User: The target is bacterial thioredoxin: MSANVTDVTDATFDTQVLKSDVPVLVDFWAEWCGPCKALAPHVHAVADEHAGKLKVVKLDIQTNQRSAMGNRVSSIPTLIVFKGGREVARQTGAAGGLQAIRRLVSSHV
The starting binder is: EEKITLREAVRILRRRAREIKKEEPDEDKFYARVRKLYLRLVPRILEDEDDEDAEEKAMEFYSVFMHVIKELLEEDDND

Structure prediction before any mutation:
């Protein structure tokens, strides 16, 4: 949808997320997850709001299980903010919609 | 393909993953083969019911997939 949200994989997670020069919001999702798909427009909105200051990526847990496992993702949707190569915030579930995602990223951008 | 229960899918995955472990000493190839099986089984456990039941089954099966991989790779460490 938005050009400001891109896919990452197990192969690119280190370079695109952990070694990023800006904070990264990672959206962990799967095709069978309705709440993940309902949350997607809000993730795109946050990406647009913080363009240039926050990188926003999505990761399909079914084909990128090493990254999901390595970050202890046990339910989806899960949103994780990385800064300086480490996790600084996490939200599990879709509760609170757009405003919750805004709050999740606000102190790190 | 024919629909199956979550319990049947778990049984198939565990049995085949053990067989693949014996056949495939390369960890990356083992991982890829088990993942391919997992992905084939996922649509077979999803019913035309509300999303909540389907999602719960799918997430549970995903957890099983992850635990199967971890268990089989750790068994080599004990030998």
């Amino acid at each position: 949808m938005s050009a400001n949200v891109t896919d990452v994989t197990d192969a690119t997670f280190d370079t695109q997320v952990l070694k990023s020069d800006v904070p990264v919001l990672v959206d962990f999702w799967a095709e069978w997850c309705g709440p993940c798909k309902a949350l997607a427009p809000h993730v795109h909105a946050v990406a647009d709001e913080h363009a240039g200051k926050l990188k926003v990526v999505k990761l399909d847990i079914q084909t990128n299980q090493r990254s999901a496992m390595g970050n202890r993702v046990s339910s989806i949707p899960t949103l994780i903010v990385f800064k300086g190569g480490r996790e600084v915030a996490r939200q599990t579930g879709a509760a609170g919609g757009l405003q919750a995602i805004r709050r999740l990223v606000s102190s790190h951008v | 393909e024919e629909k199956i229960t979550l319990r049947e899918a778990v049984r198939i995955l565990r049995r085949r993953a053990r067989e693949i472990k014996k056949e495939e000493p390369d960890e990356d190839k083992f991982y890829a083969r088990v993942r391919k099986l997992y992905l084939r089984l996922v649509p077979r456990i999803l019913e035309d019911e509300d999303d909540e039941d389907a999602e719960e089954k799918a997430m549970e099966f995903y957890s099983v997939f992850m635990h199967v991989i971890k268990e089989l790779l750790e068994e080599d460490d004990n030998d």

Reply: None of these binders has been made or assayed, so every structure and every effect on binding is a prediction.

User: The first candidate is Y62I, on the binder's third helix. Y62 hydrogen-bonds to the backbone of target I61 and packs against target I61 and Q65. What happens?

Reply: The substitution is predicted to be strongly deleterious, and no reliable bound arrangement emerges. Isoleucine is shorter and has no hydroxyl, so it probably gives up both the ring's packing and the hydrogen bond. The starting design remains the incumbent.

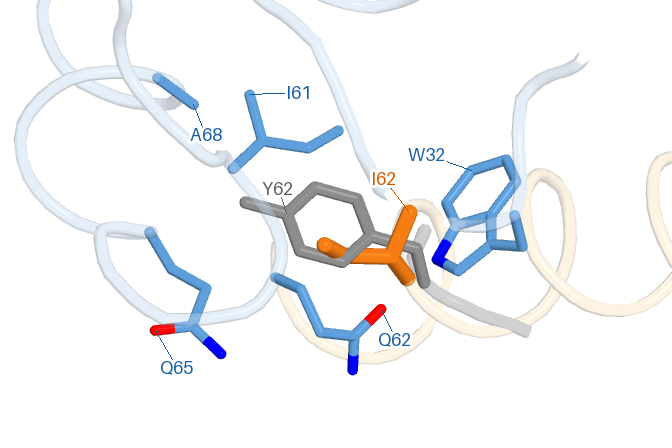
Y62I near target I61, Q62 and Q65, with the old side chain gray, the new one orange and target residues blue. Dashes in these pictures mark polar contacts in a single prediction; the description keeps to bonds found in a majority of the models.

User: What about R35Q, M59Y and Y62F together? R35, on the second helix, hydrogen-bonds to target Q65, M59 on the third rests against target W32 and S75, and Y62 holds target I61.

Reply: Predicted affinity is far lower, with no dependable placement on the target. Phenylalanine keeps the ring but cannot make the tyrosine's hydrogen bond. That may matter, though either of the other substitutions could be responsible.

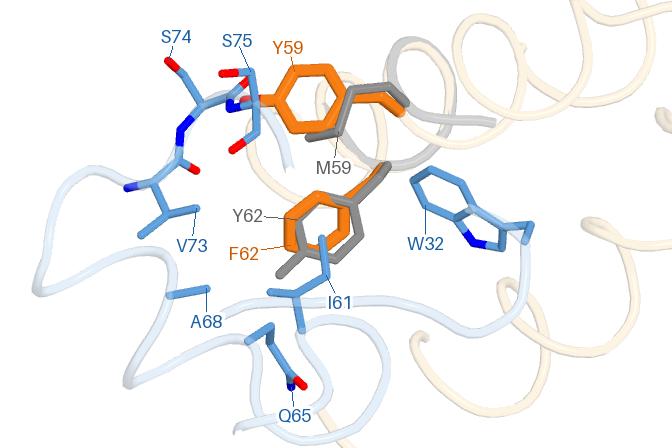
Y62F and M59Y with target W32, I61, Q65 and S75.

User: And R35E alone, reversing the charge of the arginine that bonds and packs with target Q65?

Reply: This is predicted to impair binding severely, and the complex becomes uncertain. Glutamine can hydrogen-bond with either residue, so that contact does not explain the loss. The result speaks only for glutamate in this particular binder.

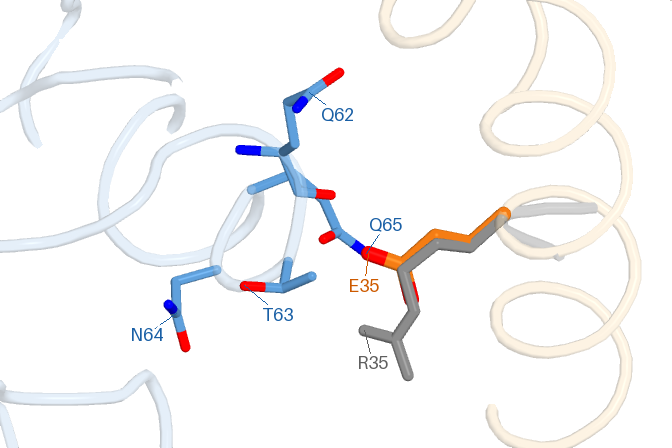
R35E beside target Q62, T63 and Q65.

User: Next are Y38K and A58Q. Y38, on the second helix, packs and hydrogen-bonds with target Q62, while A58, on the third, sits against target W32.

Reply: The candidate is far inferior by the score and has no trustworthy pose. Lysine removes a flat packing surface, and glutamine may crowd the target's tryptophan, but their effects cannot be separated.

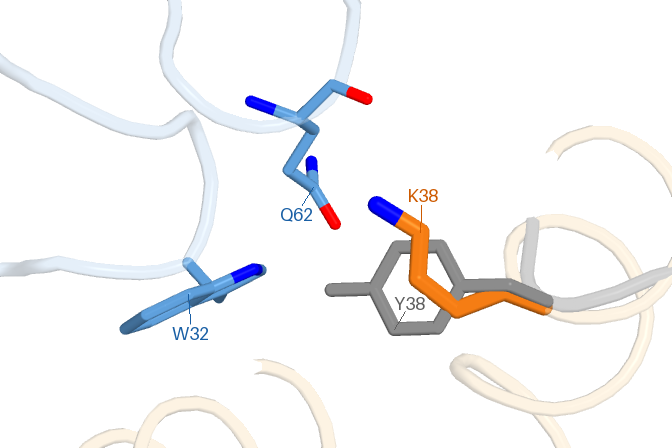
Y38K with target W32 and Q62.

User: How do D28V, A58E and F65K fare? D28, on the second helix, forms a salt bridge with target R66. A58 touches target W32, and F65, on the third helix, lies against target Q65.

Reply: Together they are predicted to be highly deleterious, leaving the binding mode unresolved. Valine cannot form the salt bridge, and two nonpolar contacts become charged. Any of these could be costly.

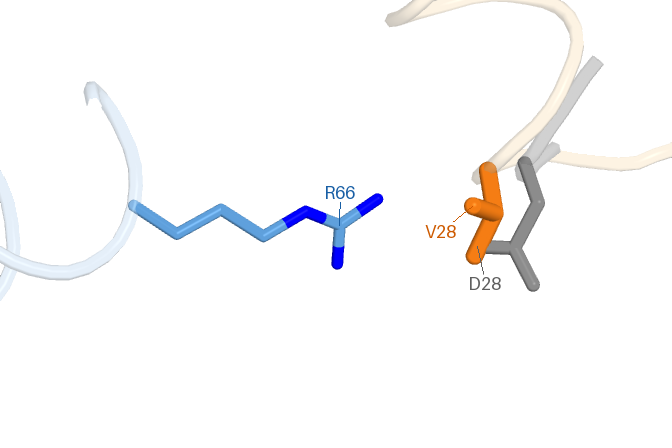
D28V next to target R66.

User: Consider Y31L, Y62S and F65Y. All three original rings pack on target Q65. Y31, on the second helix, also hydrogen-bonds to it and touches target R66, while Y62 bonds to target I61.

Reply: Predicted affinity falls a long way, and no convincing complex forms. Removing both tyrosines plausibly strips away too much packing and hydrogen bonding, though no single substitution can be blamed.

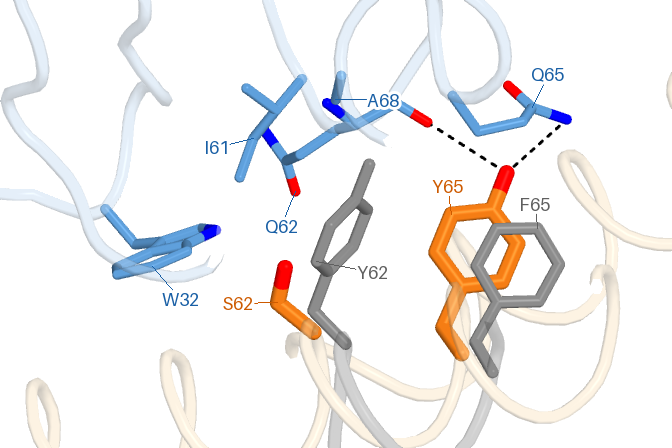
Y62S and F65Y around target I61, Q62 and Q65.

User: What does D28F do by itself, at the salt bridge to target R66?

Reply: It is predicted to impair binding greatly, with no credible docking. An aromatic ring can stack on arginine, but here it apparently cannot replace the charge pairing, and its bulk may also fit poorly.

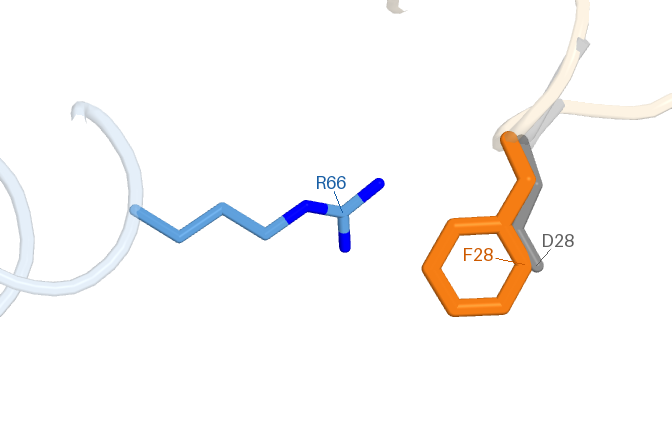
D28F next to target R66.

User: Now take Y62F with F65M. Y62 bonds to the backbone of target I61, and both original residues pack on target Q65.

Reply: By the score this candidate is much inferior, and its position on the target is uncertain. Both substitutions are fairly conservative, which suggests that hydrophobicity alone is insufficient here. The missing hydroxyl at 62 or the missing ring at 65 could be the cause.

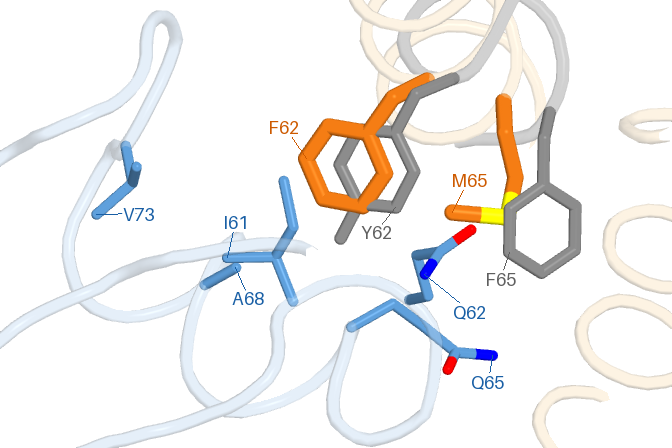
Y62F and F65M with target I61, Q62 and Q65.

User: What about V42P, E55Q and A58V? V42, on the second helix, grazes target W32 and Q62. E55, on the third, packs on target C33 and P35 and hydrogen-bonds to the backbone of target G34. A58 meets target W32.

Reply: Predicted affinity is much lower, without a well-defined complex. Proline may distort the helix and valine may crowd target W32, but neither idea is tested separately.

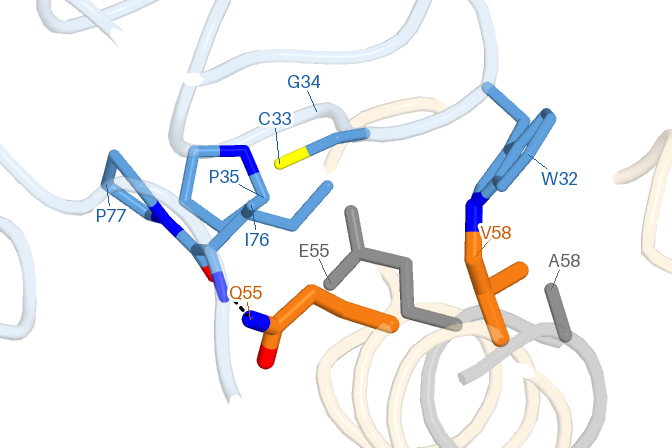
E55Q and A58V near target W32, C33, G34 and P35.

User: And Y31W, R35N and L46M? Y31 and R35 both hydrogen-bond to target Q65, and L46, in a binder loop, just brushes target W32.

Reply: The set is predicted to be very deleterious and yields no reliable pose. A larger ring at 31 and a shorter side chain at 35 could disturb the fit around target Q65, although the loop substitution may contribute.

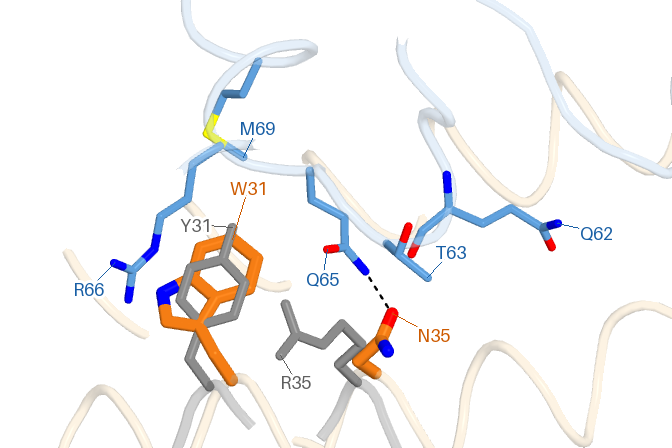
Y31W and R35N with target T63, Q65 and R66.

User: Next come Y31N and E55N. Y31 bonds to target Q65 and packs on it and R66. E55 lies against target C33 and P35 and bonds to the backbone of target G34.

Reply: The pair is predicted to improve binding and becomes the incumbent. N31 only grazes target Q65, and N55 keeps the packing on target C33 and P35 without the backbone bond. Binder Y62 also stops packing on target Q65. These losses do not explain the gain. Smaller, neutral side chains may let the binder settle better, but neither substitution can take the credit alone.

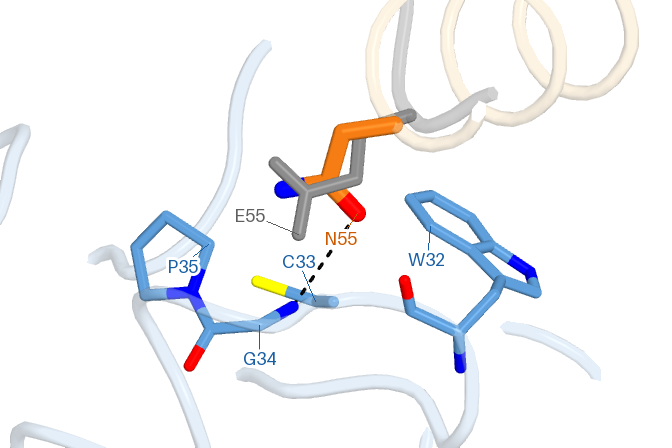
E55N beside target W32, C33, G34 and P35.

User: What does H67R do to this incumbent? H67 is on the third helix and has no persistent contact with the target.

Reply: It is predicted to be neutral. The arginine makes no lasting contact either, which probably explains the indifference, and the incumbent keeps its histidine.

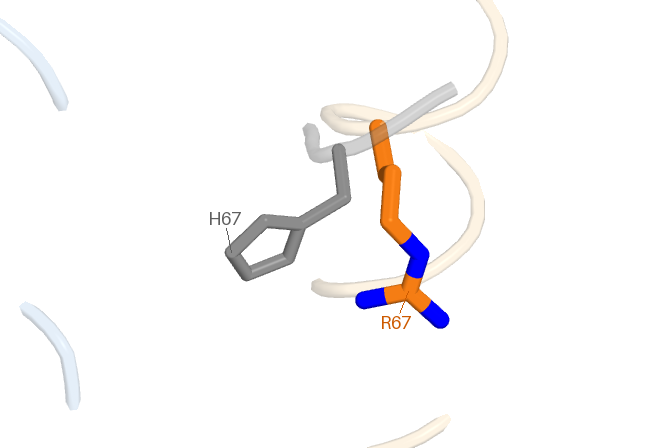
H67R, with no target residue near enough to be drawn.

User: How about R35Q with Y62I? R35 now packs on target T63 and bonds to target Q65, while Y62 packs on target I61 and bonds to its backbone.

Reply: Predicted affinity is far below the incumbent's, and no dependable pose is found. Y62I alone has the same effect in the starting design, so it may be sufficient here, leaving the effect of R35Q unknown.

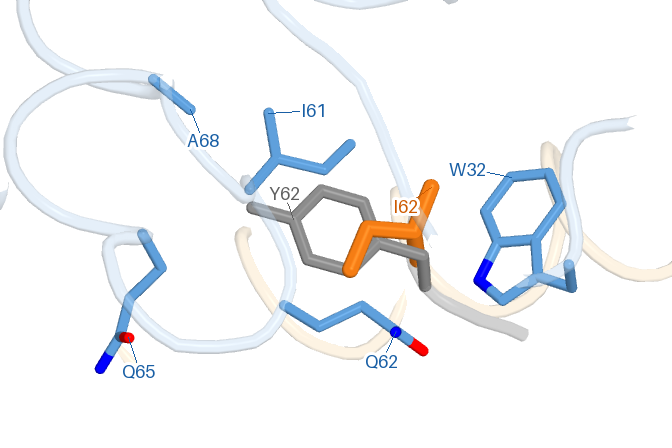
Y62I among target W32, I61, Q62 and Q65.

User: And V42W with Y62R? V42 lightly touches target W32 and Q62, and Y62 has its bond and packing with target I61.

Reply: This is predicted to impair binding heavily, with the placement left in doubt. Arginine can donate hydrogen bonds but probably cannot reproduce the geometry of a hydroxyl on a rigid ring. Tryptophan may also be too large for position 42.

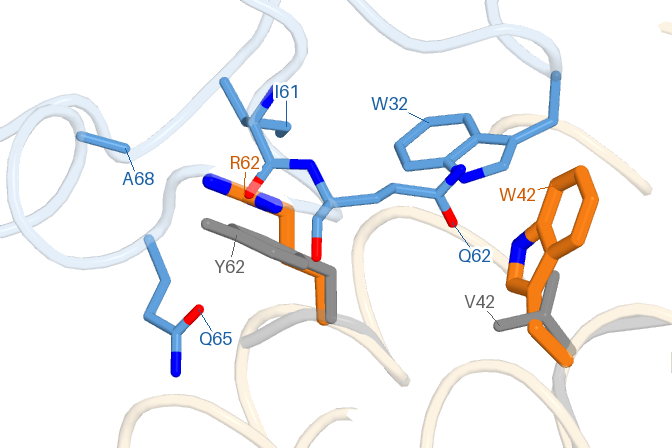
Y62R and V42W near target W32, I61 and Q62.

User: What about K70I, on the third helix, where the lysine has no stable contact with the target?

Reply: Predicted affinity is essentially unchanged, so the incumbent stays. I70 does pack against target M69, a suitable nonpolar partner, but this added contact seems too minor to matter by itself.

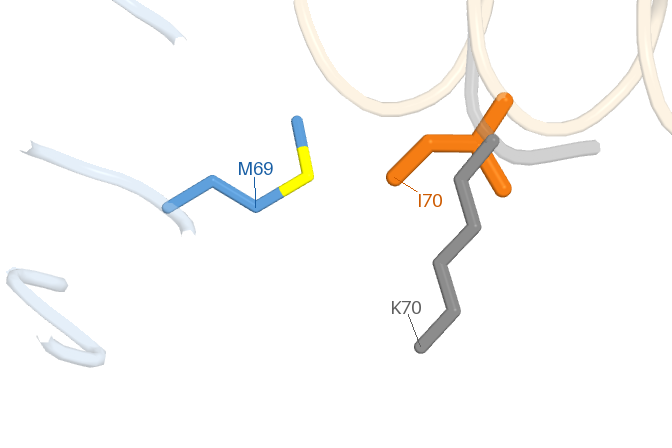
K70I next to target M69.

User: Suppose R35E, M66L and K70I are combined. R35 contacts target T63 and Q65, M66 on the third helix packs on target M69, and K70 has no regular partner.

Reply: The combination is predicted to be beneficial, and all three substitutions enter the incumbent. E35 keeps the packing on target T63 and a hydrogen bond to target Q65. L66 packs on target Q65 as well as M69, and I70 joins it on M69, so better nonpolar coverage of this target helix may help. R35E alone is strongly deleterious in the starting design's prediction, so its effect appears to depend on the surrounding substitutions. No one of the three is shown to cause the gain.

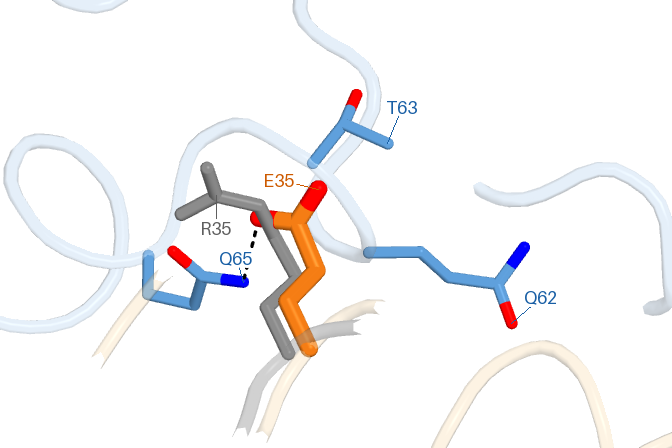
R35E with target Q62, T63 and Q65.

User: What happens with L46G, N55F and M59F? L46 skims target W32, N55 now packs on target W32 and C33, and M59 fits against target W32, I61, S75 and I76.

Reply: The candidate is inferior by the score and is not kept. G46 loses touch with the target. F55 adds target P35 and I76, F59 trades target I61 for S74, and binder Y62 gains packing on target W32. Added contacts evidently do not guarantee a better fit. Rigid rings may suit these target loops poorly, or glycine may loosen the binder's own loop.

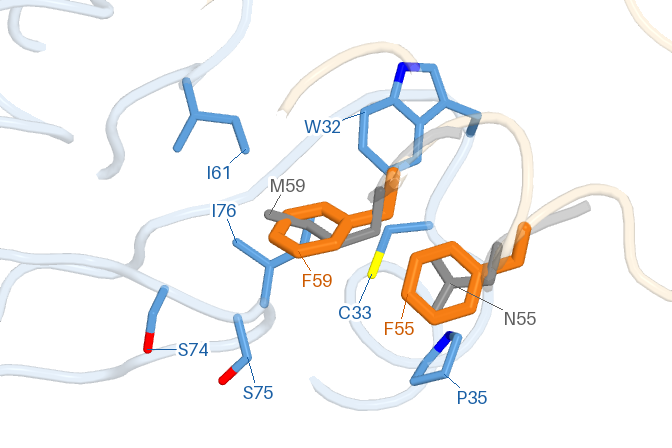
M59F and N55F among target W32, C33, P35, S75 and I76.

User: And A58G, removing the methyl group that packs on target W32?

Reply: Predicted affinity is higher, and this becomes the incumbent. G58 only brushes target W32, and binder N55 stops packing on it, but binder L46 now packs against that ring. Glycine usually destabilizes a helix, yet here the extra room may let the tryptophan sit better. This fits the poor predictions for candidates with Q, E or V at 58, although each carries other substitutions.

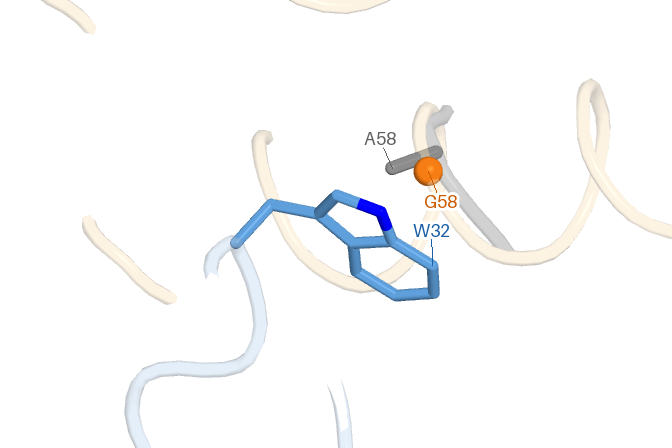
A58G beside target W32.

User: Which design is best overall, and what does this target want from a binder?

Reply: The best carries Y31N, R35E, E55N, A58G, M66L and K70I. It is far superior to the start by the score, and its interface is predicted with confidence.

Its sequence is: EEKITLREAVRILRRRAREIKKEEPDEDKFNARVEKLYLRLVPRILEDEDDEDANEKGMEFYSVFLHVIIELLEEDDND

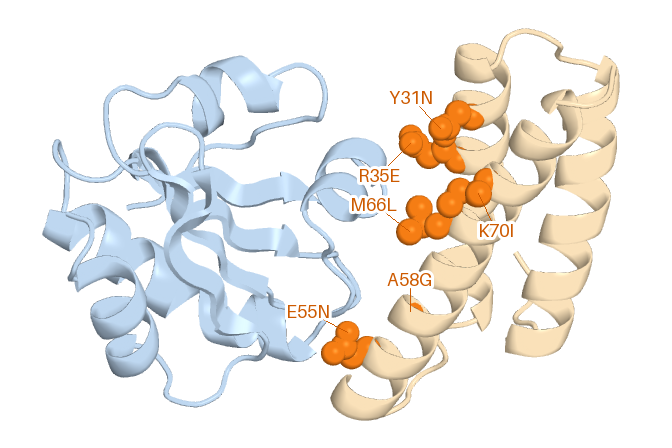
The final complex, with the target pale blue, the binder pale orange and side chains that differ from the start as orange spheres.

The predictions favor tyrosine at binder position 62, bonded to the backbone of target I61, and aspartate at 28, paired with target R66. Every candidate replacing either fares far worse, including a single substitution at each position.

Around target W32, they favor room at binder position 58, with glycine there and L46 and the flexible M59 providing the packing. A compact, neutral N55 lies against target C33 and P35.

Target Q62 is met by binder Y38 and L39, and target Q65 and M69 by the nonpolar F65 and L66. Binder position 35 supplies a hydrogen bond to target Q65, through arginine or glutamate depending on context. Support for these choices is weaker, since it comes mostly from grouped substitutions, and L39 is never varied. Binder position 31 need not be aromatic, and the single substitutions at 67 and 70 make little difference.

The predictions argue against giving up the Y62 hydrogen bond or the D28 salt bridge and, more tentatively, against crowding target W32 with larger side chains.